# Side-chain changes in a minibinder against 3-dehydroquinate dehydratase

The target is 3-dehydroquinate dehydratase from Alphaproteobacteria, or possibly one domain of it.

Target sequence: MTDRERRTQPMHLAYVTTTARGATDRLLSEVATRLDAKGVRLAGVVQTNTECADNARCDMDLRVMPGPEVIRISQTLGTGSRGCRLDPGELERAVGLVSAALAEDPELLIVNKFGKHEADGRGFRPLIAEALARDIPVLLGVNGLNEERFLAFTEGAAVKLSPEPDALVDWVEKVRASRIQAA

Starting binder, 94 residues: RRDLDGIDPSELPGLDNFPEAFRAGVALVDSVRGSVMATHAEVQREIRAKKRELAASAGASAAEREDIRLDLEALEFERKKLEQVLIMLKPLKQ

Predicted starting complex, target first:
């Protein structure tokens, strides 16, 4: 790929929203699994949520890519509590691992969600920006409640995808075909 | 009482309650911003050099001058992408 071709690569930023609780997490986890099986070099995180016993809260785990690391980002607060409490130290550890993975020049960055922390300029937001500056495509989950702030953050650069596994995989493959990557 | 994932988006427990994570996040944003700014400055220098090359190309063929213009257009496109990324790195806490 010539320098001119490299410089004129469009910003490849796509996102998906869903309406059902946990649906975006399941969708992105499935897509990540399919892309990995196709040999796409991924960096990023996908989230799994595990229902706990009646007297415990849901567990939220980030699977960090590439590699086998799973990071528990939720804290259990004992019986009677509702909702999950974030473990900010573990979330920051996940951000650090993804930052290191981004330095290896992956073909795609996946971030399971653009949430309140990213809207406030923290969490994975700087990694999203770094990837885009390096012409690394980005695929995000966006909670519908944060969609307006997310669109302001991207200033119209983002493409909304149908929340179907095939649509997300097809987008990634199209972007890969349009980019020339070093072998 | 709030979750990260959409219980109450107006009041999320933030990394602000964990000073070490907050400081790490600020350091990361600053590091990424500095890197993007450095790349932007280099692209700006290349634009200026390419403009000088074009200005000095009066004796070159039309094809050679067009090649210089196409390089300049690519550099301007890259500059605009980097400026958009810099906007993405601005604090949104207002």
């Amino acid at each position: 790929m010539t320098d001119r071709e490299r410089r004129t690569q469009p910003m490849h930023l796509a996102y998906v929203t869903t309406t059902a609780r946990g649906a975006t997490d399941r969708l992105l986890s499935e897509v990540a699994t399919r892309l990995d099986a196709k040999g796409v070099r991924l960096a990023g995180v996908v989230q799994t949520n595990t229902e706990c016993a009646d007297n415990a809260r849901c567990d939220m785990d980030l699977r960090v890519m590439p590699g086998p690391e799973v990071i528990r980002i939720s804290q259990t607060l004992g019986t009677g509590s509702r909702g999950c409490r974030l473990d900010p130290g573990e979330l920051e550890r996940a951000v650090g691992l993804v930052s290191a993975a981004l330095a290896e020049d992956p073909e795609l960055l996946i971030v399971n969600k653009f949430g309140k922390h990213e809207a406030d300029g923290r969490g994975f937001r700087p990694l999203i920006a770094e990837a885009l500056a390096r012409d690394i495509p980005v695929l995000l989950g966006v909670n519908g409640l944060n969609e307006e702030r997310f669109l302001a953050f991207t200033e119209g650069a983002a493409v909304k995808l149908s929340p179907e596994p095939d649509a997300l995989v097809d987008w990634v493959e199209k972007v890969r075909a349009s980019r020339i990557q070093a072998a | 009482r709030r979750d990260l994932d959409g219980i109450d988006p107006s009041e999320l427990p933030g990394l602000d309650n964990f000073p070490e994570a907050f400081r790490a996040g600020v350091a990361l944003v600053d590091s990424v911003r500095g890197s993007v700014m450095a790349t932007h400055a280099e692209v700006q220098r290349e634009i200026r050099a390419k403009k000088r090359e074009l200005a000095a190309s009066a004796g070159a063929s039309a094809a050679e001058r067009e090649d210089i213009r196409l390089d300049l257009e690519a550099l301007e496109f890259e500059r605009k992408k980097l400026e958009q990324v810099l906007i993405m790195l601005k604090p949104l806490k207002q």

The site spans the target's basic N-terminus (R4, R7), a largely nonpolar helical face (P126 to A133), a patch around P88 and R122, and neighboring loops and strands. The binder meets it with two helices and a long N-terminal loop. Every structure and every effect on binding here is computed, not measured. Each mutant is made from the working design, the best one so far, and compared with it.

## 1. L70Q/K81Y/L92T

L70Q/K81Y/L92T within the binding region is predicted to disfavor binding. Binder K81 hydrogen-bonds to the backbone of target R7 and Q9 and forms a salt bridge with D135. In the mutant the binder sits differently, with Y81 against target V95, S99, P126, L127 and E130, while Q70 and T92 hold no lasting contact. Losing the lysine anchor is a plausible cause, though it is not tested alone. The starting binder remains the working design.

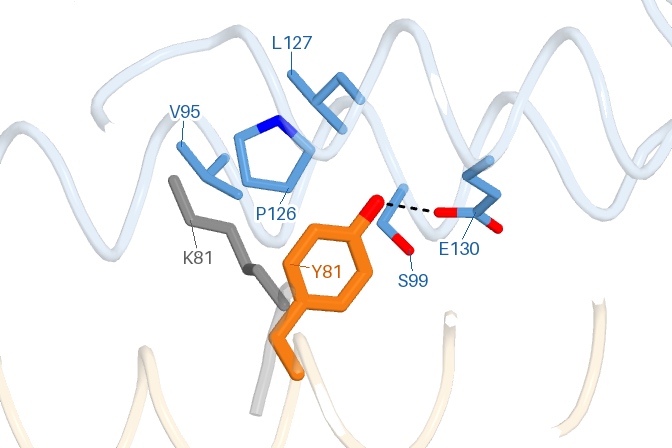
K81Y near target V95, S99, P126, L127 and E130, with the old binder laid onto the new pose, the old side chain gray, the new one orange and target residues blue. Throughout, dashed lines are the polar contacts of just the one model drawn; the text follows the consensus of the predictions, so the two can differ.

## 2. L92V

Let's talk about L92V. It leaves predicted binding about the same. In the binder's C-terminal loop, leucine rests against target R125 and F153, whereas the shorter valine only grazes D120 and R122. That leucine packing appears dispensable, and the change is not kept.

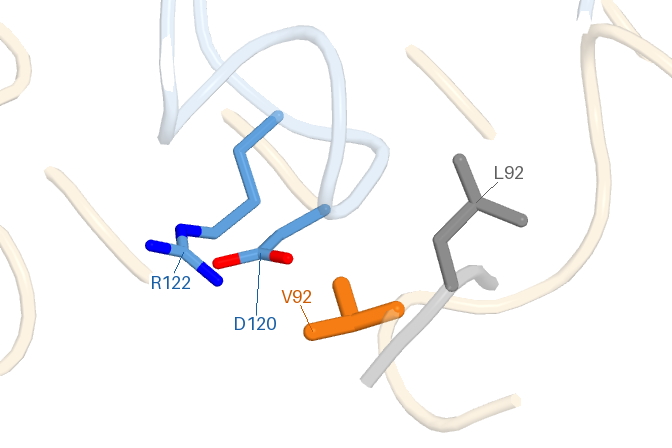
L92V near target D120 and R122, with the old binder laid onto the new pose.

## 3. G25E

G25E, when compared with the working design, produces tighter predicted binding. Glycine in the binder's first helix hardly reaches target E92. Glutamate lies along target R122, forms a salt bridge with it and hydrogen-bonds to the G123 backbone. An acid beside that arginine likely explains the gain, and replacing glycine may also steady the helix. G25E is carried forward.

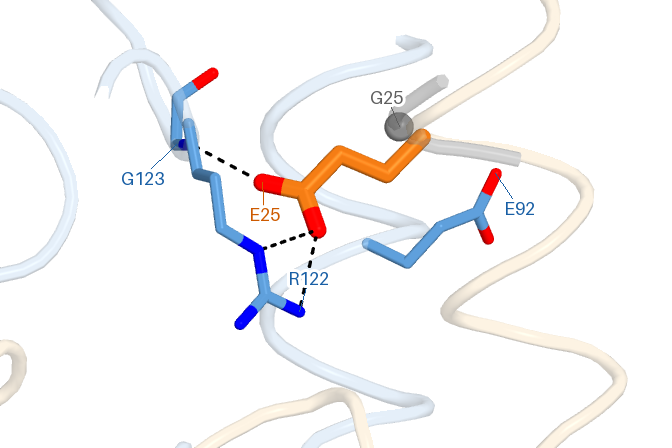
G25E with target E92, R122 and G123.

## 4. F18D

The predicted effect of F18D on binding is positive. Both side chains sit against target P88 from the binder's loop, so this contact does not need an aromatic ring. Nearby, binder L15 gains packing with target L86 and binder D16 pairs with target R122, while binder A21 leaves target E92. The benefit may come from how the surrounding loop settles. F18D joins the working design.

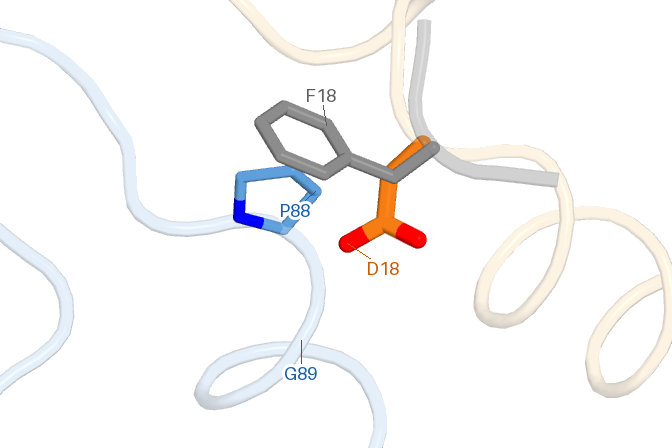
F18D with target P88 and G89.

## 5. I7L/Q84F/V85A

I7L/Q84F/V85A within the binding region is predicted to favor binding. Binder I7 only brushes target Q47 and M60, but L7 nestles against R21 and N49 and makes a backbone hydrogen bond to Q47. Binder L4 and D5 also gain contacts, with target G144 and with T18 and A23 respectively.

On the binder's second helix, F84 trades a hydrogen bond to target T154 for packing against it, and A85 keeps target A133 but gives up A129 and L132. A better seated loop and the new aromatic surface could each contribute, so no single change gets the credit. All three are carried forward.

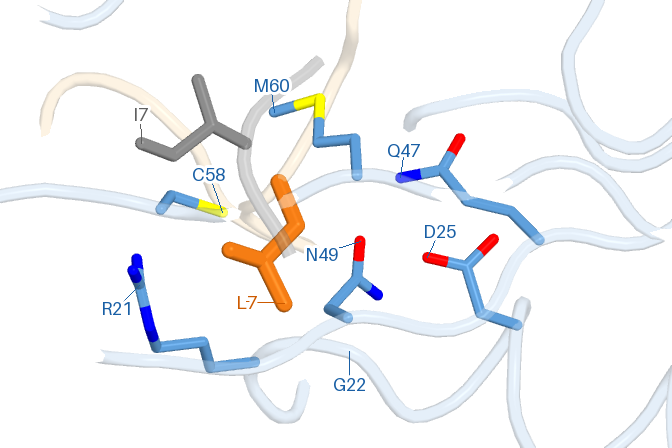
I7L among target residues including R21, Q47, N49 and M60.

## 6. L4M

Next is L4M, which makes little difference to predicted binding. Leucine in the binder's loop touches target G144 and L145, and methionine retains only L145. Neighboring binder D5 loses hydrogen bonds to target T18, A23 and T24 at no evident cost. The working design keeps L4.

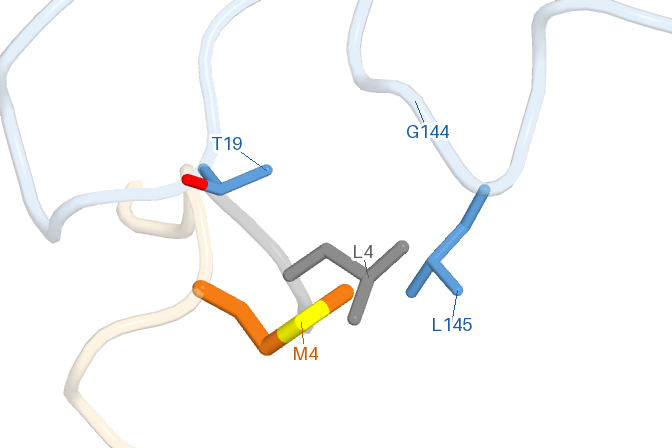
L4M with target T19, G144 and L145.

## 7. P13D/E25A/H40L

Compared with the working design, P13D/E25A/H40L produces looser predicted binding. Binder P13 lies against target R85 and shares a backbone hydrogen bond with L86, while D13 only skims that strand. Binder A25 cannot keep the salt bridge to target R122, and position 40 has no stable contact before or after. The losses at 13 and 25 are both reasonable suspects. None of the changes is kept.

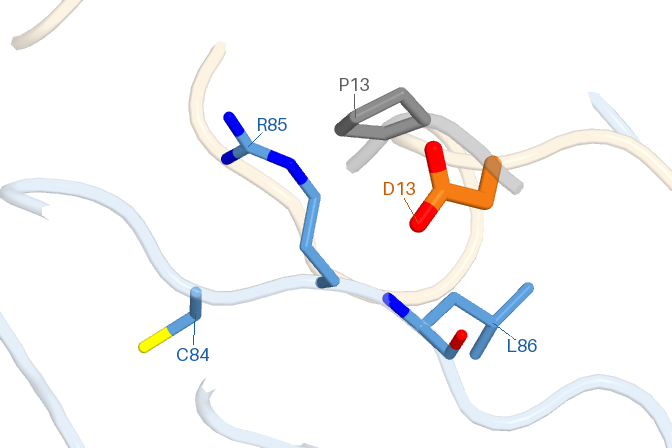
P13D with target C84, R85 and L86.

## 8. S10D

The computed effect of S10D on binding is neutral. At this binder loop position, either residue hydrogen-bonds to the backbone of target K116 and touches K116 and H117. Binder D8 and E11 gain salt bridges to target K113 and R21, perhaps offsetting contacts lost at binder L4 and D5. S10 stays.

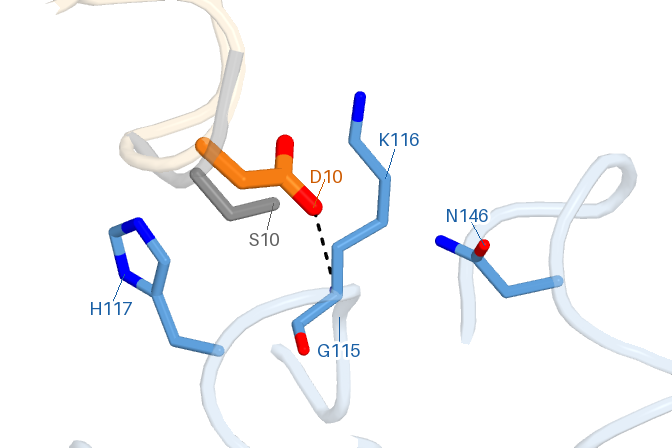
S10D with target G115, K116, H117 and N146.

## 9. F22Y/E46Q/E78K

F22Y/E46Q/E78K in the binder's helices has a neutral influence on predicted binding. Y22 leans on target R122 just as phenylalanine does. Q46 and K78 both give up salt bridges to target R7, but binder D67 and L70 now engage that arginine. The target's N-terminus seems able to switch partners, which may cushion the charge reversal. The working design is unchanged.

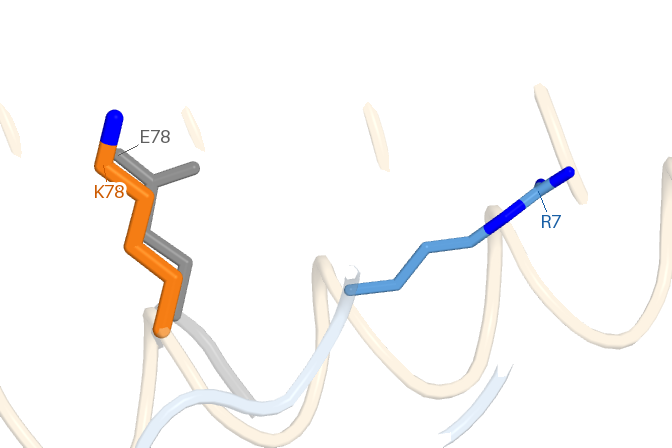
E78K with target R7.

## 10. D5E/L7V/F77Y

Let's talk about D5E/L7V/F77Y. It is predicted to hurt binding. Binder D5 has polar contacts with target T18, G22, A23, T24 and K113, whereas E5 lies by R57. Binder V7 touches target M60 in place of R21, Q47 and N49, and binder Y77 keeps target P10 but loses T8. Displacement of the loop may be responsible, although this mutant cannot separate the changes. All are dropped.

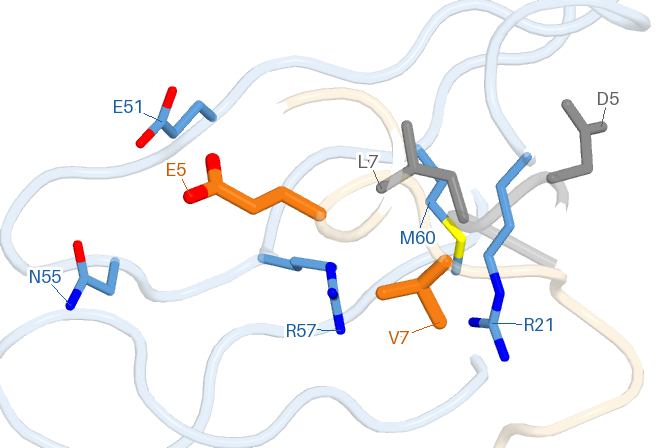
D5E/L7V near target R21, E51, N55, R57 and M60, with the old binder laid onto the new pose.

## 11. D5S

D5S, set against the working design, produces roughly equivalent predicted binding. Serine exchanges the aspartate's whole polar network for a backbone hydrogen bond to target R21, and binder L4, L7 and P9 lose some packing. The contacts do not explain this tolerance, but it cautions against blaming mutant 10 on the lost D5 network alone. D5 stays.

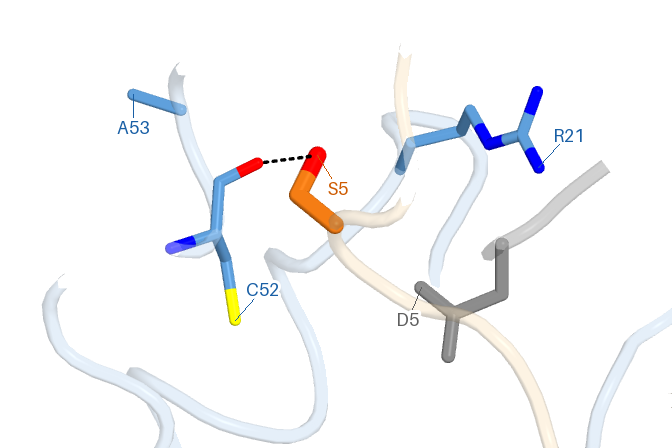
D5S near target R21, C52 and A53, with the old binder laid onto the new pose.

## 12. L70Q

The modelled effect of L70Q on binding is neutral. From the binder's second helix, glutamine preserves leucine's contact with target R4 and adds a hydrogen bond to it. Arginine has both a nonpolar stem and a polar tip, so it can plausibly accept either partner. This makes L70Q a less likely cause of the outcome in mutant 1, though the background differs. L70 is retained.

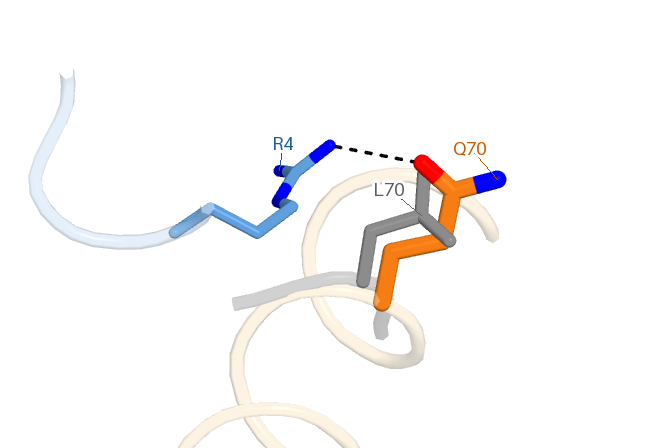
L70Q with target R4.

## 13. M88I

M88I at the end of the binder's second helix is predicted to disfavor binding. Methionine reaches target I128 and A129, while isoleucine contacts A129, F153 and T154. The backbone hydrogen bond to target R125 persists. A side chain branched close to the backbone may fit this spot, or the helix, less well than a flexible one. The change is set aside.

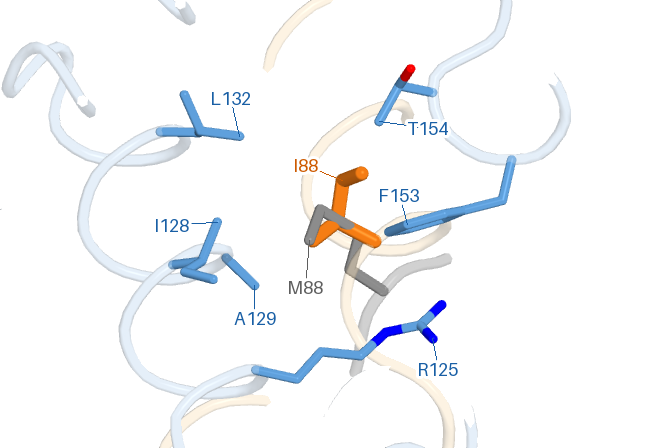
M88I with target R125, I128, A129, L132, F153 and T154.

## 14. M88K

Now consider M88K, which leaves predicted binding about the same. Lysine keeps the backbone bond to target R125, lies against F153, hydrogen-bonds to its backbone and forms a salt bridge with E155. Like isoleucine it loses target I128, so that contact is apparently replaceable. A long, unbranched chain with new polar partners may be what lets it match methionine. M88 stays.

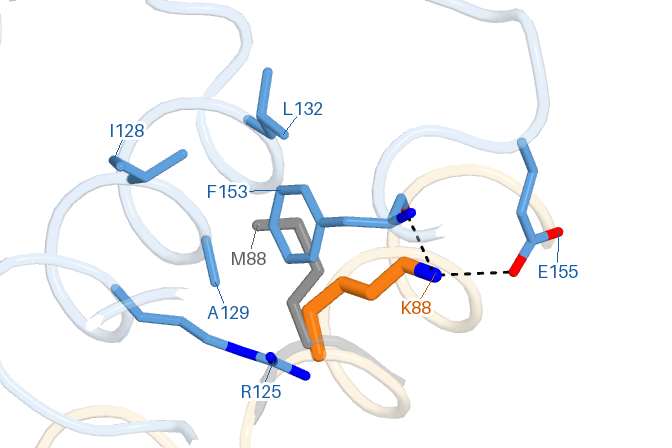
M88K with target R125, I128, A129, L132, F153 and E155.

## 15. L12Y/E25K/A74Y

Relative to the working design, L12Y/E25K/A74Y produces far looser predicted binding. The mutant cannot be placed reliably on the target, so its contacts are unknown. In the working design, L12 fits among target M60, C84, R85 and L86, E25 pairs with target R122, and A74 sits against target R4 and R7. The tyrosines could crowd their sites and the lysine could repel R122, but these are inferences from the earlier structure. Nothing is carried forward.

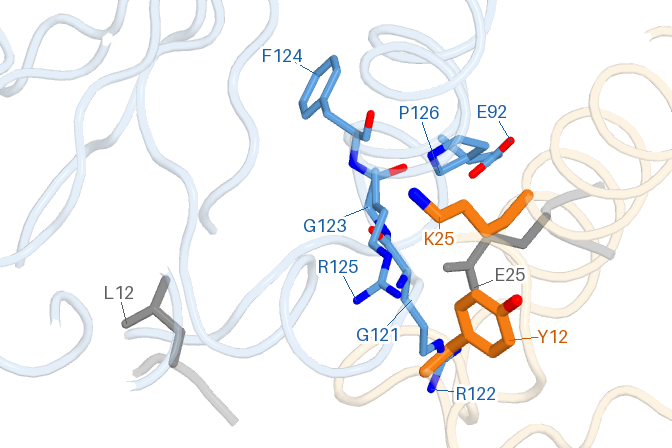
L12Y/E25K, with the mutant laid onto the earlier design's pose, and target E92 and G121 through P126.

## 16. P13W

The predicted effect of P13W on binding is negative. Tryptophan still touches target R85, but the backbone hydrogen bond with L86 is gone and the binder shifts. Aspartate in mutant 7 loses the same bond, suggesting that proline's rigid ring holds the loop in shape for pairing with this strand. P13 stays.

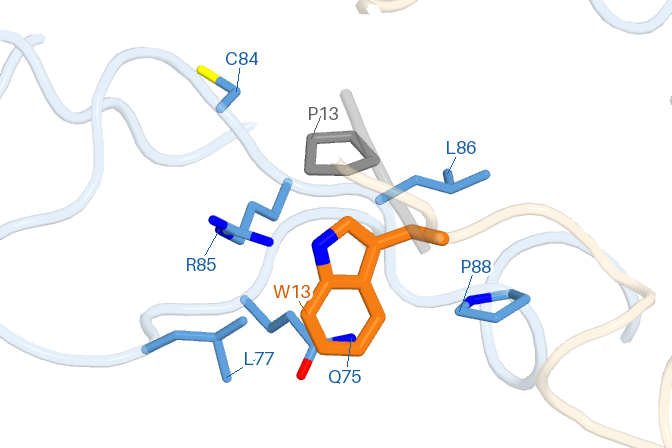
P13W with target Q75, L77, C84, R85, L86 and P88.

## The resulting design

The best design overall is mutant 5, which carries I7L/F18D/G25E/Q84F/V85A. Its predicted binding is far better than that of the starting binder, and its interface is modelled with confidence.

Final sequence: RRDLDGLDPSELPGLDNDPEAFRAEVALVDSVRGSVMATHAEVQREIRAKKRELAASAGASAAEREDIRLDLEALEFERKKLEFALIMLKPLKQ

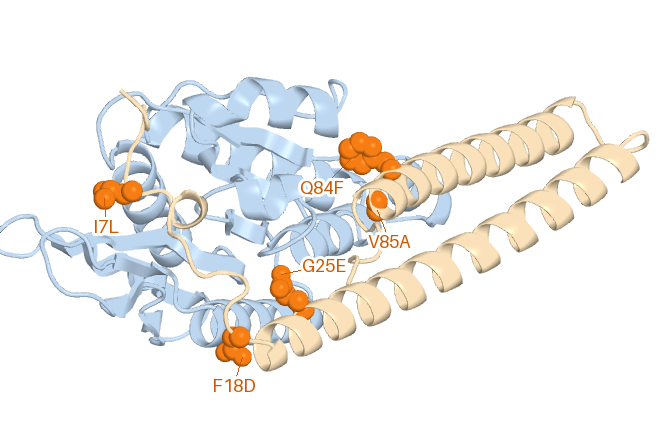
The final complex, with the target pale blue, the binder pale orange and side chains that differ from the start as orange spheres.

## What this target wants from a binder

In the binder's loop, the predictions favor proline at 13 beside target R85 and L86, and aspartate over phenylalanine at 18. On the helices they favor glutamate at 25, facing target R122, and a long, flexible side chain at 88, either methionine or lysine. Binder L7, F84 and A85 are favored as a set. Leucine at 12, alanine at 74 and lysine at 81 look worth preserving, although each is changed only in combination.

Binder positions 4, 10, 22, 46, 70, 78 and 92 show some latitude, and 5 accepts serine. Contacts at binder L4 and D5 disappear in neutral and poorer mutants alike, so they are a weak guide to predicted binding.

The predictions argue most directly against tryptophan at 13 and isoleucine at 88. With less certainty about the individual changes, they also argue against D5E/L7V/F77Y, removing or reversing the charge at 25, and placing tyrosine at 12, 74 or 81.